Client: The target is a protease inhibitor I42 family protein from Cyclobacteriaceae: MKTPMENRILEINENWHGQTVTLNKGDYLNIKLIENPSTGFSWEISEMDDTQFKVTEDTVSNQMKGEFGASIEKVIQLKALKSGISSLEIIYKRPWEKGSQENKIFIELVVQ

The starting antibody Fv, numbered sequentially along each chain, is: VH: EVQLVESGGGLVQPGGSLRLSCAASGFTISGSIMHWVRQAPGKGLEWVGLIVPNIGFIIYDPKFQDRATISADNSKNTAYLQMNSLRAEDTAVYYCARQQIFSLRYWGQGTLVTVSS VL: DIQMTQSPSSLSASVGDRVTITCRASRDIRKKLNWYQQKPGKAPKVLIYYADILKEGVPSRFSGSGSGTDYTLTISSLQPEDFATYYCLQWYDNSFTFGQGTKVEIK

Co-folded model of the target and the binder:
Amino acid sequence: MKTPMENRILEINENWHGQTVTLNKGDYLNIKLIENPSTGFSWEISEMDDTQFKVTEDTVSNQMKGEFGASIEKVIQLKALKSGISSLEIIYKRPWEKGSQENKIFIELVVQ
Amino acid sequence: EVQLVESGGGLVQPGGSLRLSCAASGFTISGSIMHWVRQAPGKGLEWVGLIVPNIGFIIYDPKFQDRATISADNSKNTAYLQMNSLRAEDTAVYYCARQQIFSLRYWGQGTLVTVSS
Amino acid sequence: DIQMTQSPSSLSASVGDRVTITCRASRDIRKKLNWYQQKPGKAPKVLIYYADILKEGVPSRFSGSGSGTDYTLTISSLQPEDFATYYCLQWYDNSFTFGQGTKVEIK
């Protein structure tokens, strides 16, 4: 009897810009991104192949780690649905302000 | 140091077949995205296809899909392009390339295939 | 299939000139376009990826712009070493298509 396939949880951050992430079908990818809440900017997915990936979590983790002017961590979780190659674009913008985009992250995604 | 070396070019008759090799060193092809690109003499670049060797995921340009087979042997760190039913217009330098950071960053020197009677 | 129309097919320019090369896709390619330079007898090399991101080590006189279907490579002040053929490559939706190339000749 074959062992059931186990899903992994992989983690990346802003420093992965331009890099390749290789996943198995059914794996989860946690994208950990730093926000400064006082600026109104937040990270959003601006491009993703939704036949290959599905957003399963988009949450802000614990605020205020005791540091003055502390940043917070946003976690976007994707589930890999389908084998193939795609790109992921995530932008740092103010949601209410057109053209407020400050930064972009591009990730090369491979699902096996 | 990353290197790609194509081999297997030469003279082939029309209707014949060829099998090109792309030997890689300095990295492992199994976790890479490997491309084949060709260039007829005096002409532009033409994309042939790609493989992701660790999952066997392959994409062909539709122009070649019925006559090309891309494969890899991870134990030899080598990618392959097989072309069948060759014609004169298949005369070209054939390159392999490694994709990195959304682009074809490492290229071999190319191997010339000449299709002629 | 995504067709790429690159223009001009060739041009001649003097050192110091501003040179503009364009690629037009048959559909929106969402900035998934790169620019490559090829010198005679050599394999191509990437200059610009994702429409407008300069590869590290490429001179800042090279820049890319565009969105949707229309993309541009600009050389702000042409140098003698920029004599080459330039190609765009679109990579949208698991499809890969080169433009036909632009030969840049120095007067």

Consultant: All structures and binding effects here are computed predictions that experiments would have to confirm.

Client: What do light-chain p.Lys32His and p.Asp93Arg do?

Consultant: Predicted affinity rises, and both are carried forward. Light-chain Asp93 has no steady partner, whereas arginine lies against target Asp49 and forms a salt bridge with it. Light-chain His32 trades lysine's salt bridge to target Glu47 for packing and keeps the hydrogen bond to target Ser87. Turning a negative charge positive beside an acidic loop plausibly helps, though the two mutations are not separated.

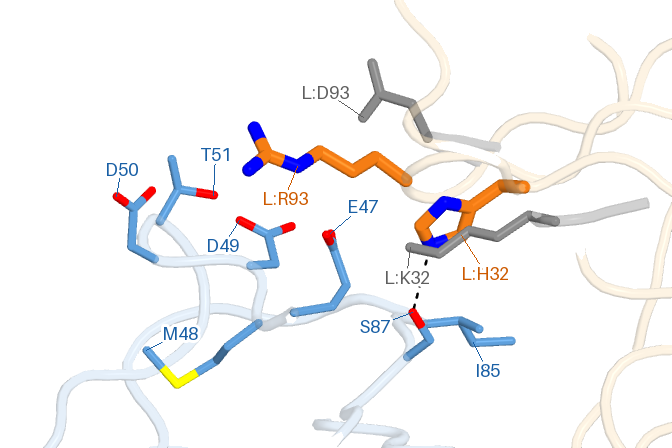
Light-chain p.Lys32His and p.Asp93Arg near target Glu47, Asp49 and Ser87, with old side chains gray, new ones orange and target residues blue. Dashes in these pictures mark polar contacts in a single prediction; the text goes by what most predictions agree on, which may be fewer bonds.

Client: What about heavy-chain p.Asn54Glu with light-chain p.Ile53Asn and p.Trp91Phe?

Consultant: Predicted affinity is essentially unchanged, so the best design so far stands. Heavy-chain Glu54 gains a hydrogen bond to target Thr22, while light-chain Asn53 and Phe91 only graze target Phe106 and Ser87, where their predecessors pack. Gain and losses may cancel.

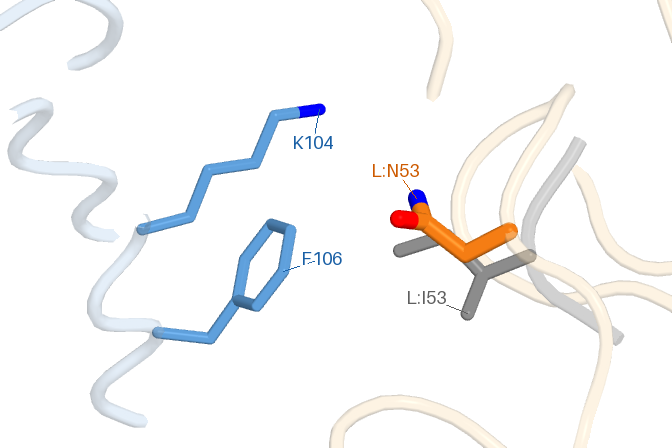
Light-chain p.Ile53Asn beside target Lys104 and Phe106.

Client: And heavy-chain p.Ile33Leu and p.Asn54Met with light-chain p.Lys55Asn?

Consultant: This variant is predicted to bind far worse. Heavy-chain residue 33 moves from target Thr20 to Ile85, and heavy-chain Val52 and Phe57 lose target Val110. The other new residues find no steady partner. Leucine's different branching may unsettle this hydrophobic patch.

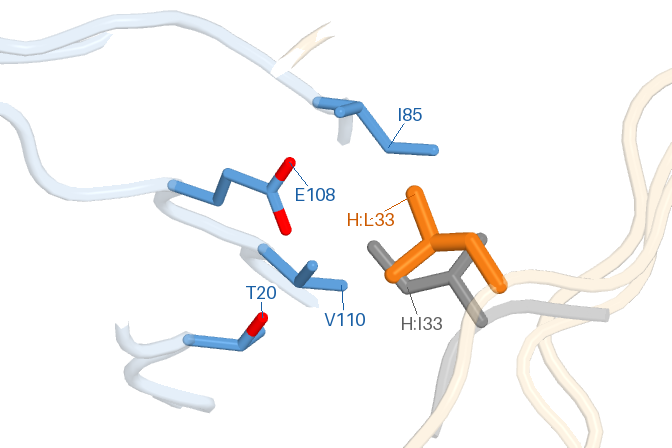
Heavy-chain p.Ile33Leu among target Thr20, Ile85, Glu108 and Val110.

Client: How do heavy-chain p.Asn54Glu and light-chain p.Ile53Asn fare as a pair?

Consultant: Predicted affinity falls. Both positions keep similar contacts, but heavy-chain Ile33 loses target Thr20 and heavy-chain Phe57 loses target Val110. The same pair breaks even when light-chain p.Trp91Phe accompanies it, which suggests the smaller ring helps in that setting.

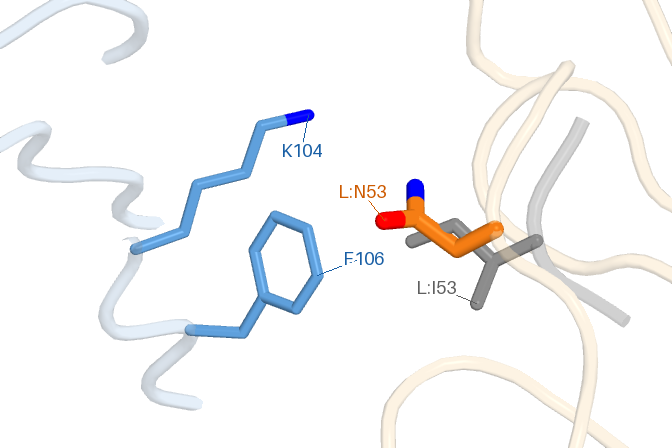
Light-chain p.Ile53Asn with target Lys104 and Phe106.

Client: What happens with heavy-chain p.Leu50Phe and p.Gln100Glu plus light-chain p.Tyr92Asn?

Consultant: They are expected to reduce affinity sharply. Heavy-chain Phe50 reaches target Ile85, but heavy-chain residue 100 and light-chain residue 92 lose faint contacts with target Glu108 and Glu47. Some packing on target Val110 and Asp49 also goes. The added acid may be unwelcome near target Glu108.

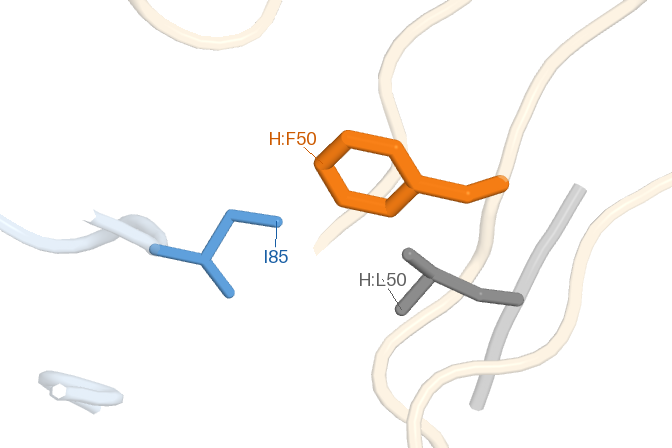
Heavy-chain p.Leu50Phe beside target Ile85.

Client: How about heavy-chain p.Gln99Asn and p.Phe102Tyr with light-chain p.His32Lys?

Consultant: The combination is predicted to impair binding. The hydroxyl of heavy-chain Tyr102 adds hydrogen bonds to the backbone of target Leu88 and Ile107, and light-chain Lys32 regains its salt bridge. However, light-chain Arg30 and Arg93 stop packing against target Glu47 and Asp49, which may outweigh those gains.

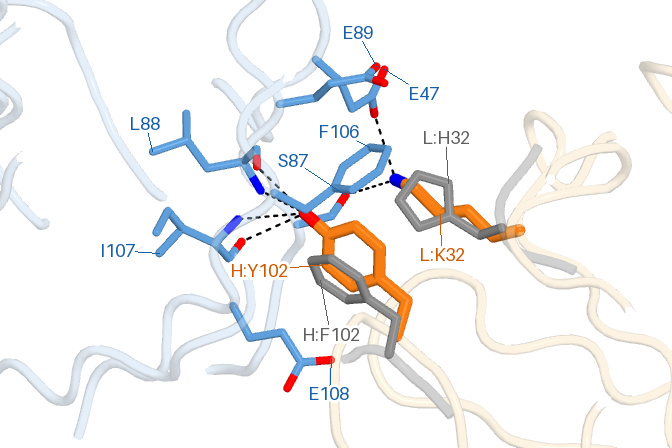
Heavy-chain p.Phe102Tyr and light-chain p.His32Lys near target Glu47, Ser87, Leu88 and Ile107.

Client: And heavy-chain p.Leu50Lys with light-chain p.Tyr50Trp and p.Ile53Phe?

Consultant: Predicted affinity falls steeply, and the complex is too uncertain to read new contacts from. Light-chain Tyr50 and Ile53 normally rest on target Phe106, with the tyrosine hydrogen-bonding to target Ser87. Larger rings might crowd that spot, or the lysine might bury a charge.

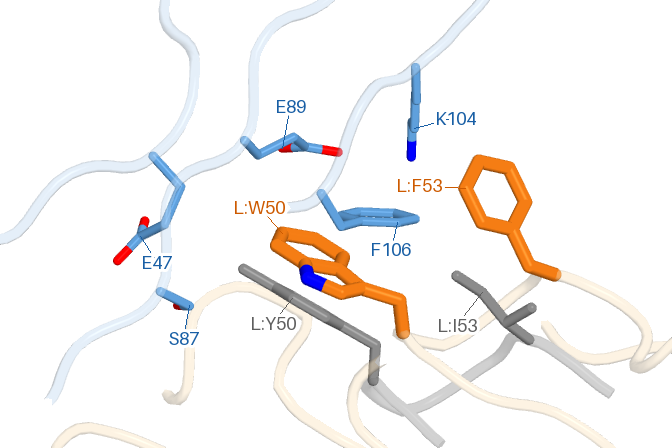
Light-chain p.Tyr50Trp and p.Ile53Phe with target Ser87 and Phe106.

Client: What do light-chain p.Arg30Lys, p.Ile53Val and p.Asn94Asp do?

Consultant: The variant is predicted to bind worse. Light-chain Lys30 loses arginine's salt bridge to target Glu47, and light-chain Val53 falls short of target Phe106. Light-chain Asp94 preserves the contacts with target Gly84 and Ile85. Reach seems to matter even when the chemistry is conserved.

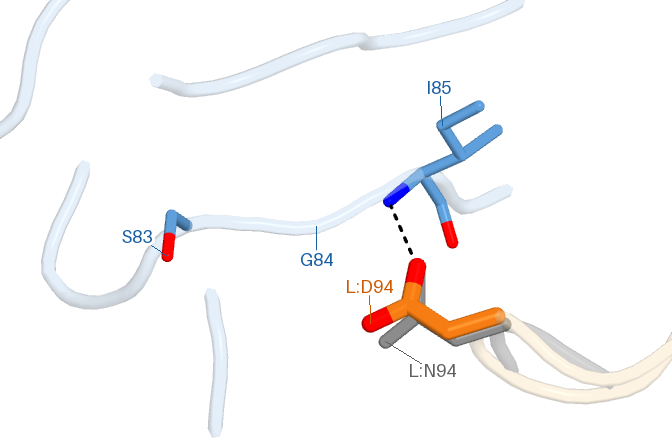
Light-chain p.Asn94Asp beside target Ser83, Gly84 and Ile85.

Client: What about light-chain p.His32Lys, p.Trp91His and p.Arg93Gly?

Consultant: They are expected to reduce affinity. With no side chain, light-chain Gly93 forfeits the salt bridge to target Asp49, and light-chain His91 leaves target Ser87. The restored bridge from light-chain Lys32 to target Glu47 apparently cannot compensate.

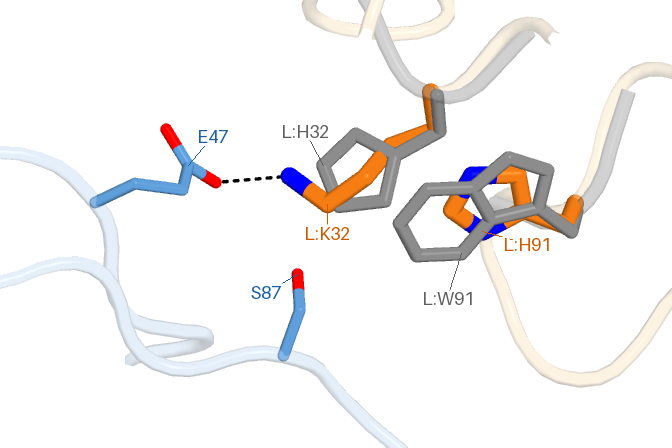
Light-chain p.His32Lys and p.Trp91His near target Glu47 and Ser87.

Client: How do heavy-chain p.Ile29Phe, p.Ser32Gln and p.Gln99Asn fare?

Consultant: They are predicted to improve binding, and all join the best design so far. In the heavy chain, the shorter Asn99 keeps glutamine's hydrogen bond to target Glu108, and Ile33 takes over the packing there. Heavy-chain Phe57 gains target Gln112, while heavy-chain Phe102 loses its backbone hydrogen bond to target Glu108. Heavy-chain residues 29 and 32 have no steady target contact before or after, so any contribution is probably through loop shape.

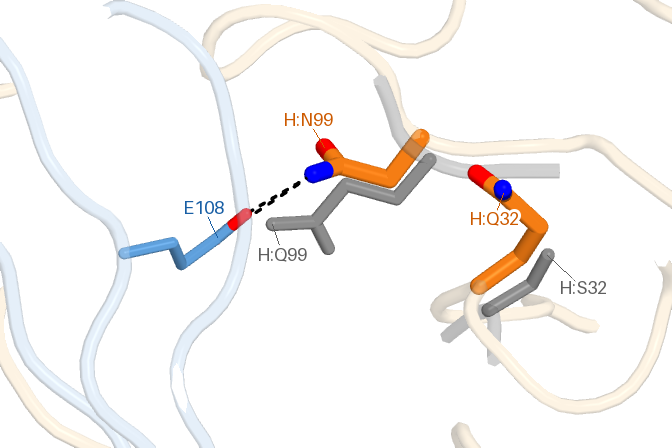
Heavy-chain p.Gln99Asn and p.Ser32Gln with target Glu108.

Client: And heavy-chain p.Asn99Gln and p.Phe102Arg with light-chain p.Arg93Tyr?

Consultant: Predicted affinity falls. Heavy-chain Gln99 still bonds to target Glu108, and heavy-chain Arg102 reaches target Glu47 but gives up the ring's packing on target Ile107 and Glu108. Light-chain Tyr93 loses target Met48 and Asp49, and light-chain His32 disengages too. The depleted light-chain contacts are a likely cost.

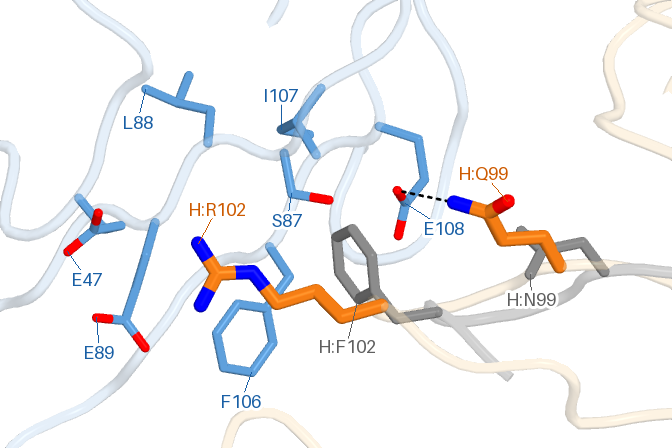
Heavy-chain p.Phe102Arg and p.Asn99Gln near target Glu47, Ser87, Phe106 and Glu108.

Client: What happens with heavy-chain p.Gln32Ser and p.Asn99Leu plus light-chain p.Arg93Gly?

Consultant: This variant is predicted to bind much worse. Leucine cannot make asparagine's hydrogen bond to target Glu108, and glycine abandons target Met48 and Asp49. The antibody shifts on the target, perhaps because both chains lose a polar anchor.

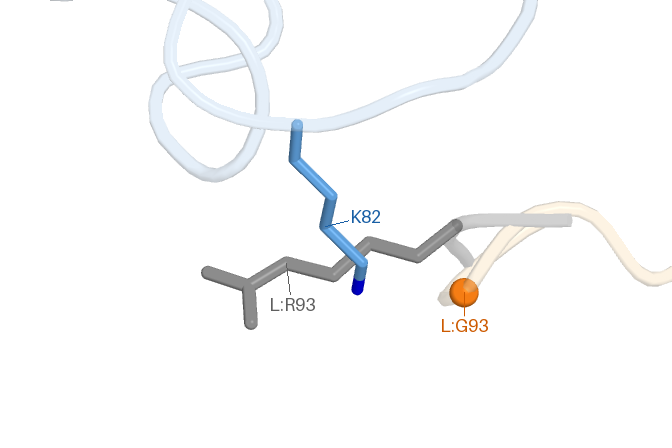
Light-chain p.Arg93Gly near target Lys82, with the old binder overlaid on the new pose.

Client: What about heavy-chain p.Ile101Arg and p.Phe102Val?

Consultant: They are predicted to impair binding severely, and no reliable bound arrangement emerges. Beforehand, heavy-chain Ile101 merely brushes target Gly18, while heavy-chain Phe102 spreads over target Ser87, Phe106, Ile107 and Glu108. Valine is probably too small for that surface, though the arginine may also contribute.

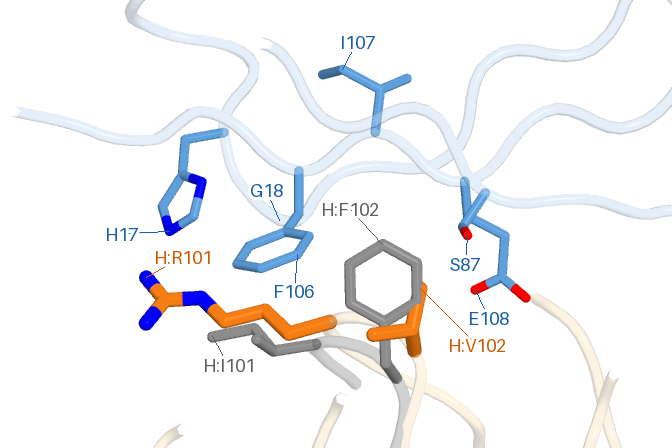
Heavy-chain p.Phe102Val and p.Ile101Arg with target Gly18, Ser87, Phe106 and Glu108.

Client: And heavy-chain p.Ile55Leu with light-chain p.His32Lys?

Consultant: The pair is expected to reduce affinity. Heavy-chain Leu55 adds contact with target Val110 and a backbone hydrogen bond to target Gln112. Light-chain Lys32 bridges to target Glu47 but loses target Ser87. Neighboring residues lose packing on target Asp49, Glu108 and Gln112, so the local gains may come at their expense.

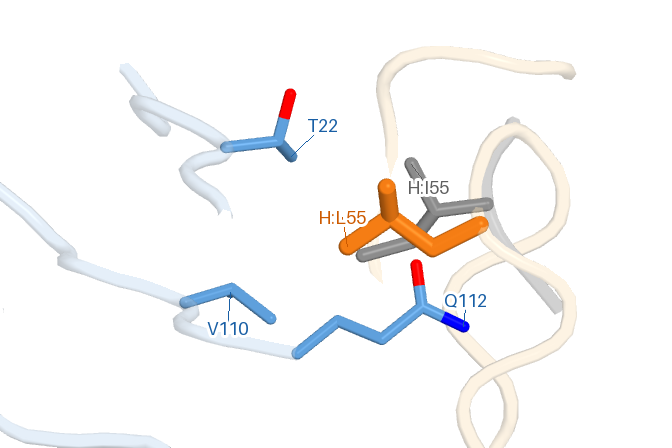
Heavy-chain p.Ile55Leu among target Thr22, Val110 and Gln112.

Client: What do light-chain p.Arg30Gly and p.Arg93Tyr do?

Consultant: Predicted affinity falls a long way. The arginines' salt bridges to target Glu47 and Asp49 vanish. Light-chain Tyr93 hydrogen-bonds to target Glu47 and rests against target Asp49 and Ser86, but neutral contacts seem a poor substitute on this acidic patch.

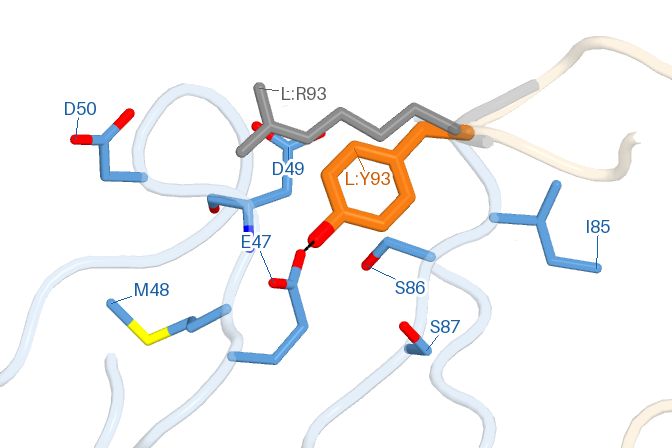
Light-chain p.Arg93Tyr near target Glu47, Asp49 and Ser86.

Client: How about heavy-chain p.Asn99Arg with light-chain p.Ile53Met and p.Asn94Leu?

Consultant: They are expected to reduce affinity greatly, and the antibody cannot be placed reliably. The original asparagines bond to target Glu108 and the backbone of target Ile85, while the isoleucine meets target Phe106. Leucine's side chain cannot hydrogen-bond and arginine may be too long, but the cause remains conjecture.

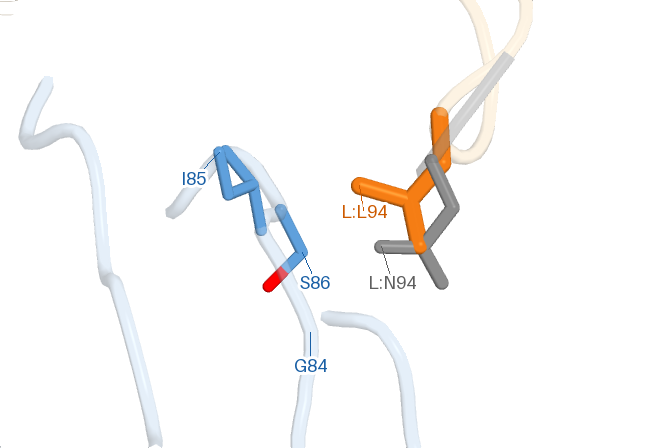
Light-chain p.Asn94Leu with target Gly84, Ile85 and Ser86.

Client: And heavy-chain p.Phe102Tyr with light-chain p.Ile53Ala?

Consultant: The variant is predicted to bind far worse. Tyrosine again bonds to the backbone of target Leu88 and Ile107, but alanine cannot reach target Phe106, and heavy-chain Phe57 loses target Gln112. The new bonds may not repay the lost packing and the cost of stripping water from a hydroxyl.

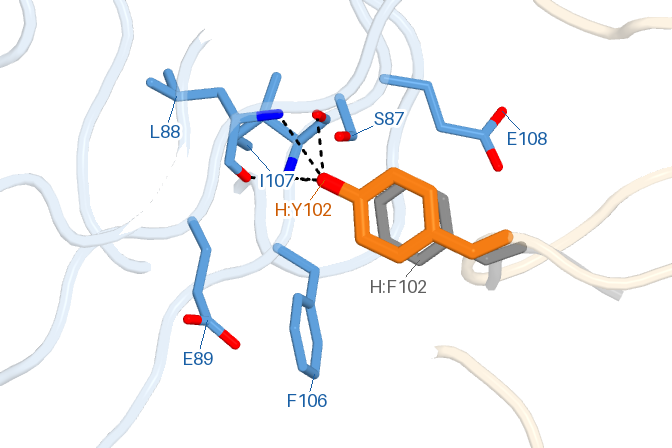
Heavy-chain p.Phe102Tyr near target Leu88, Phe106 and Ile107.

Client: What about heavy-chain p.Asn54Glu and p.Ile58Lys with light-chain p.Trp91Phe?

Consultant: Predicted affinity rises, and all are kept. Their own contacts do not explain it: heavy-chain residue 54 still only grazes target Thr22, heavy-chain residue 58 still has no steady partner, and light-chain Phe91 loses tryptophan's contact with target Ser87. Elsewhere, heavy-chain Ile101 gains target Phe106 and a backbone hydrogen bond to target Glu108, while heavy-chain Phe102 trades target Phe106 and Ile107 for Ile85. The smaller light-chain ring may let this loop resettle.

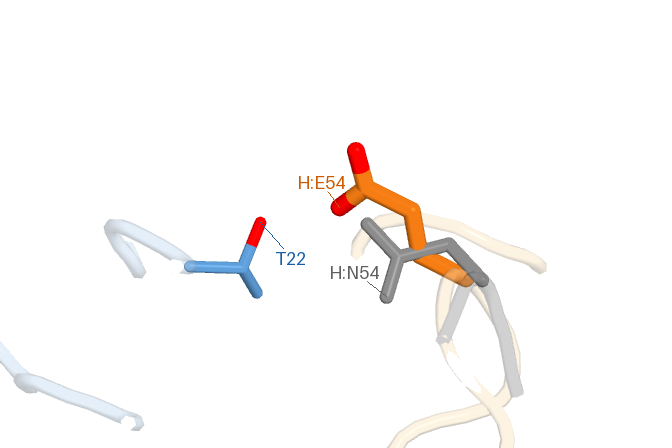
Heavy-chain p.Asn54Glu beside target Thr22.

Client: Which design is best overall?

Consultant: That one, which has a confidently modelled interface and is predicted to bind far better than the start. It carries heavy-chain p.Ile29Phe, p.Ser32Gln, p.Asn54Glu, p.Ile58Lys and p.Gln99Asn, with light-chain p.Lys32His, p.Trp91Phe and p.Asp93Arg: VH: EVQLVESGGGLVQPGGSLRLSCAASGFTFSGQIMHWVRQAPGKGLEWVGLIVPEIGFKIYDPKFQDRATISADNSKNTAYLQMNSLRAEDTAVYYCARNQIFSLRYWGQGTLVTVSS VL: DIQMTQSPSSLSASVGDRVTITCRASRDIRKHLNWYQQKPGKAPKVLIYYADILKEGVPSRFSGSGSGTDYTLTISSLQPEDFATYYCLQFYRNSFTFGQGTKVEIK

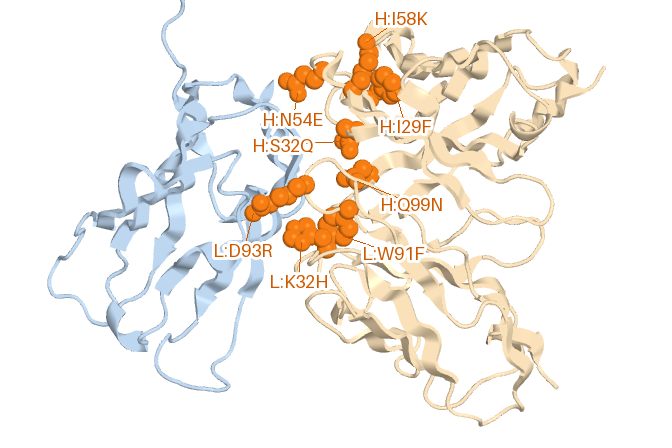
The whole final complex, with the target pale blue, the binder pale orange and side chains that differ from the start as orange spheres.

Client: What does this target want from a binder?

Consultant: The mutations come in groups, so single-position lessons are inferences. On the light chain, the predictions favor long, positive arginines at 30 and 93 facing target Glu47, Asp49 and Asp50, with histidine rather than lysine at 32. They also favor light-chain Tyr50 and Ile53 covering target Phe106, and a small polar residue, light-chain Asn94, bonding to the backbone of target Ile85.

On the heavy chain, they favor hydrophobic Ile33, Val52, Ile55, Phe57 and Ile59 over the target strands around Ile85 and Val110. An amide at heavy-chain 99 suits target Glu108, which also bonds to the backbone of heavy-chain Ile101 and Phe102 while their nonpolar side chains pack nearby.

The predictions argue against removing either arginine, trimming light-chain Ile53, replacing heavy-chain Phe102, or putting a ring or charge at heavy-chain 50. They also disfavor adding a hydrogen bond or salt bridge at the expense of the packing around it.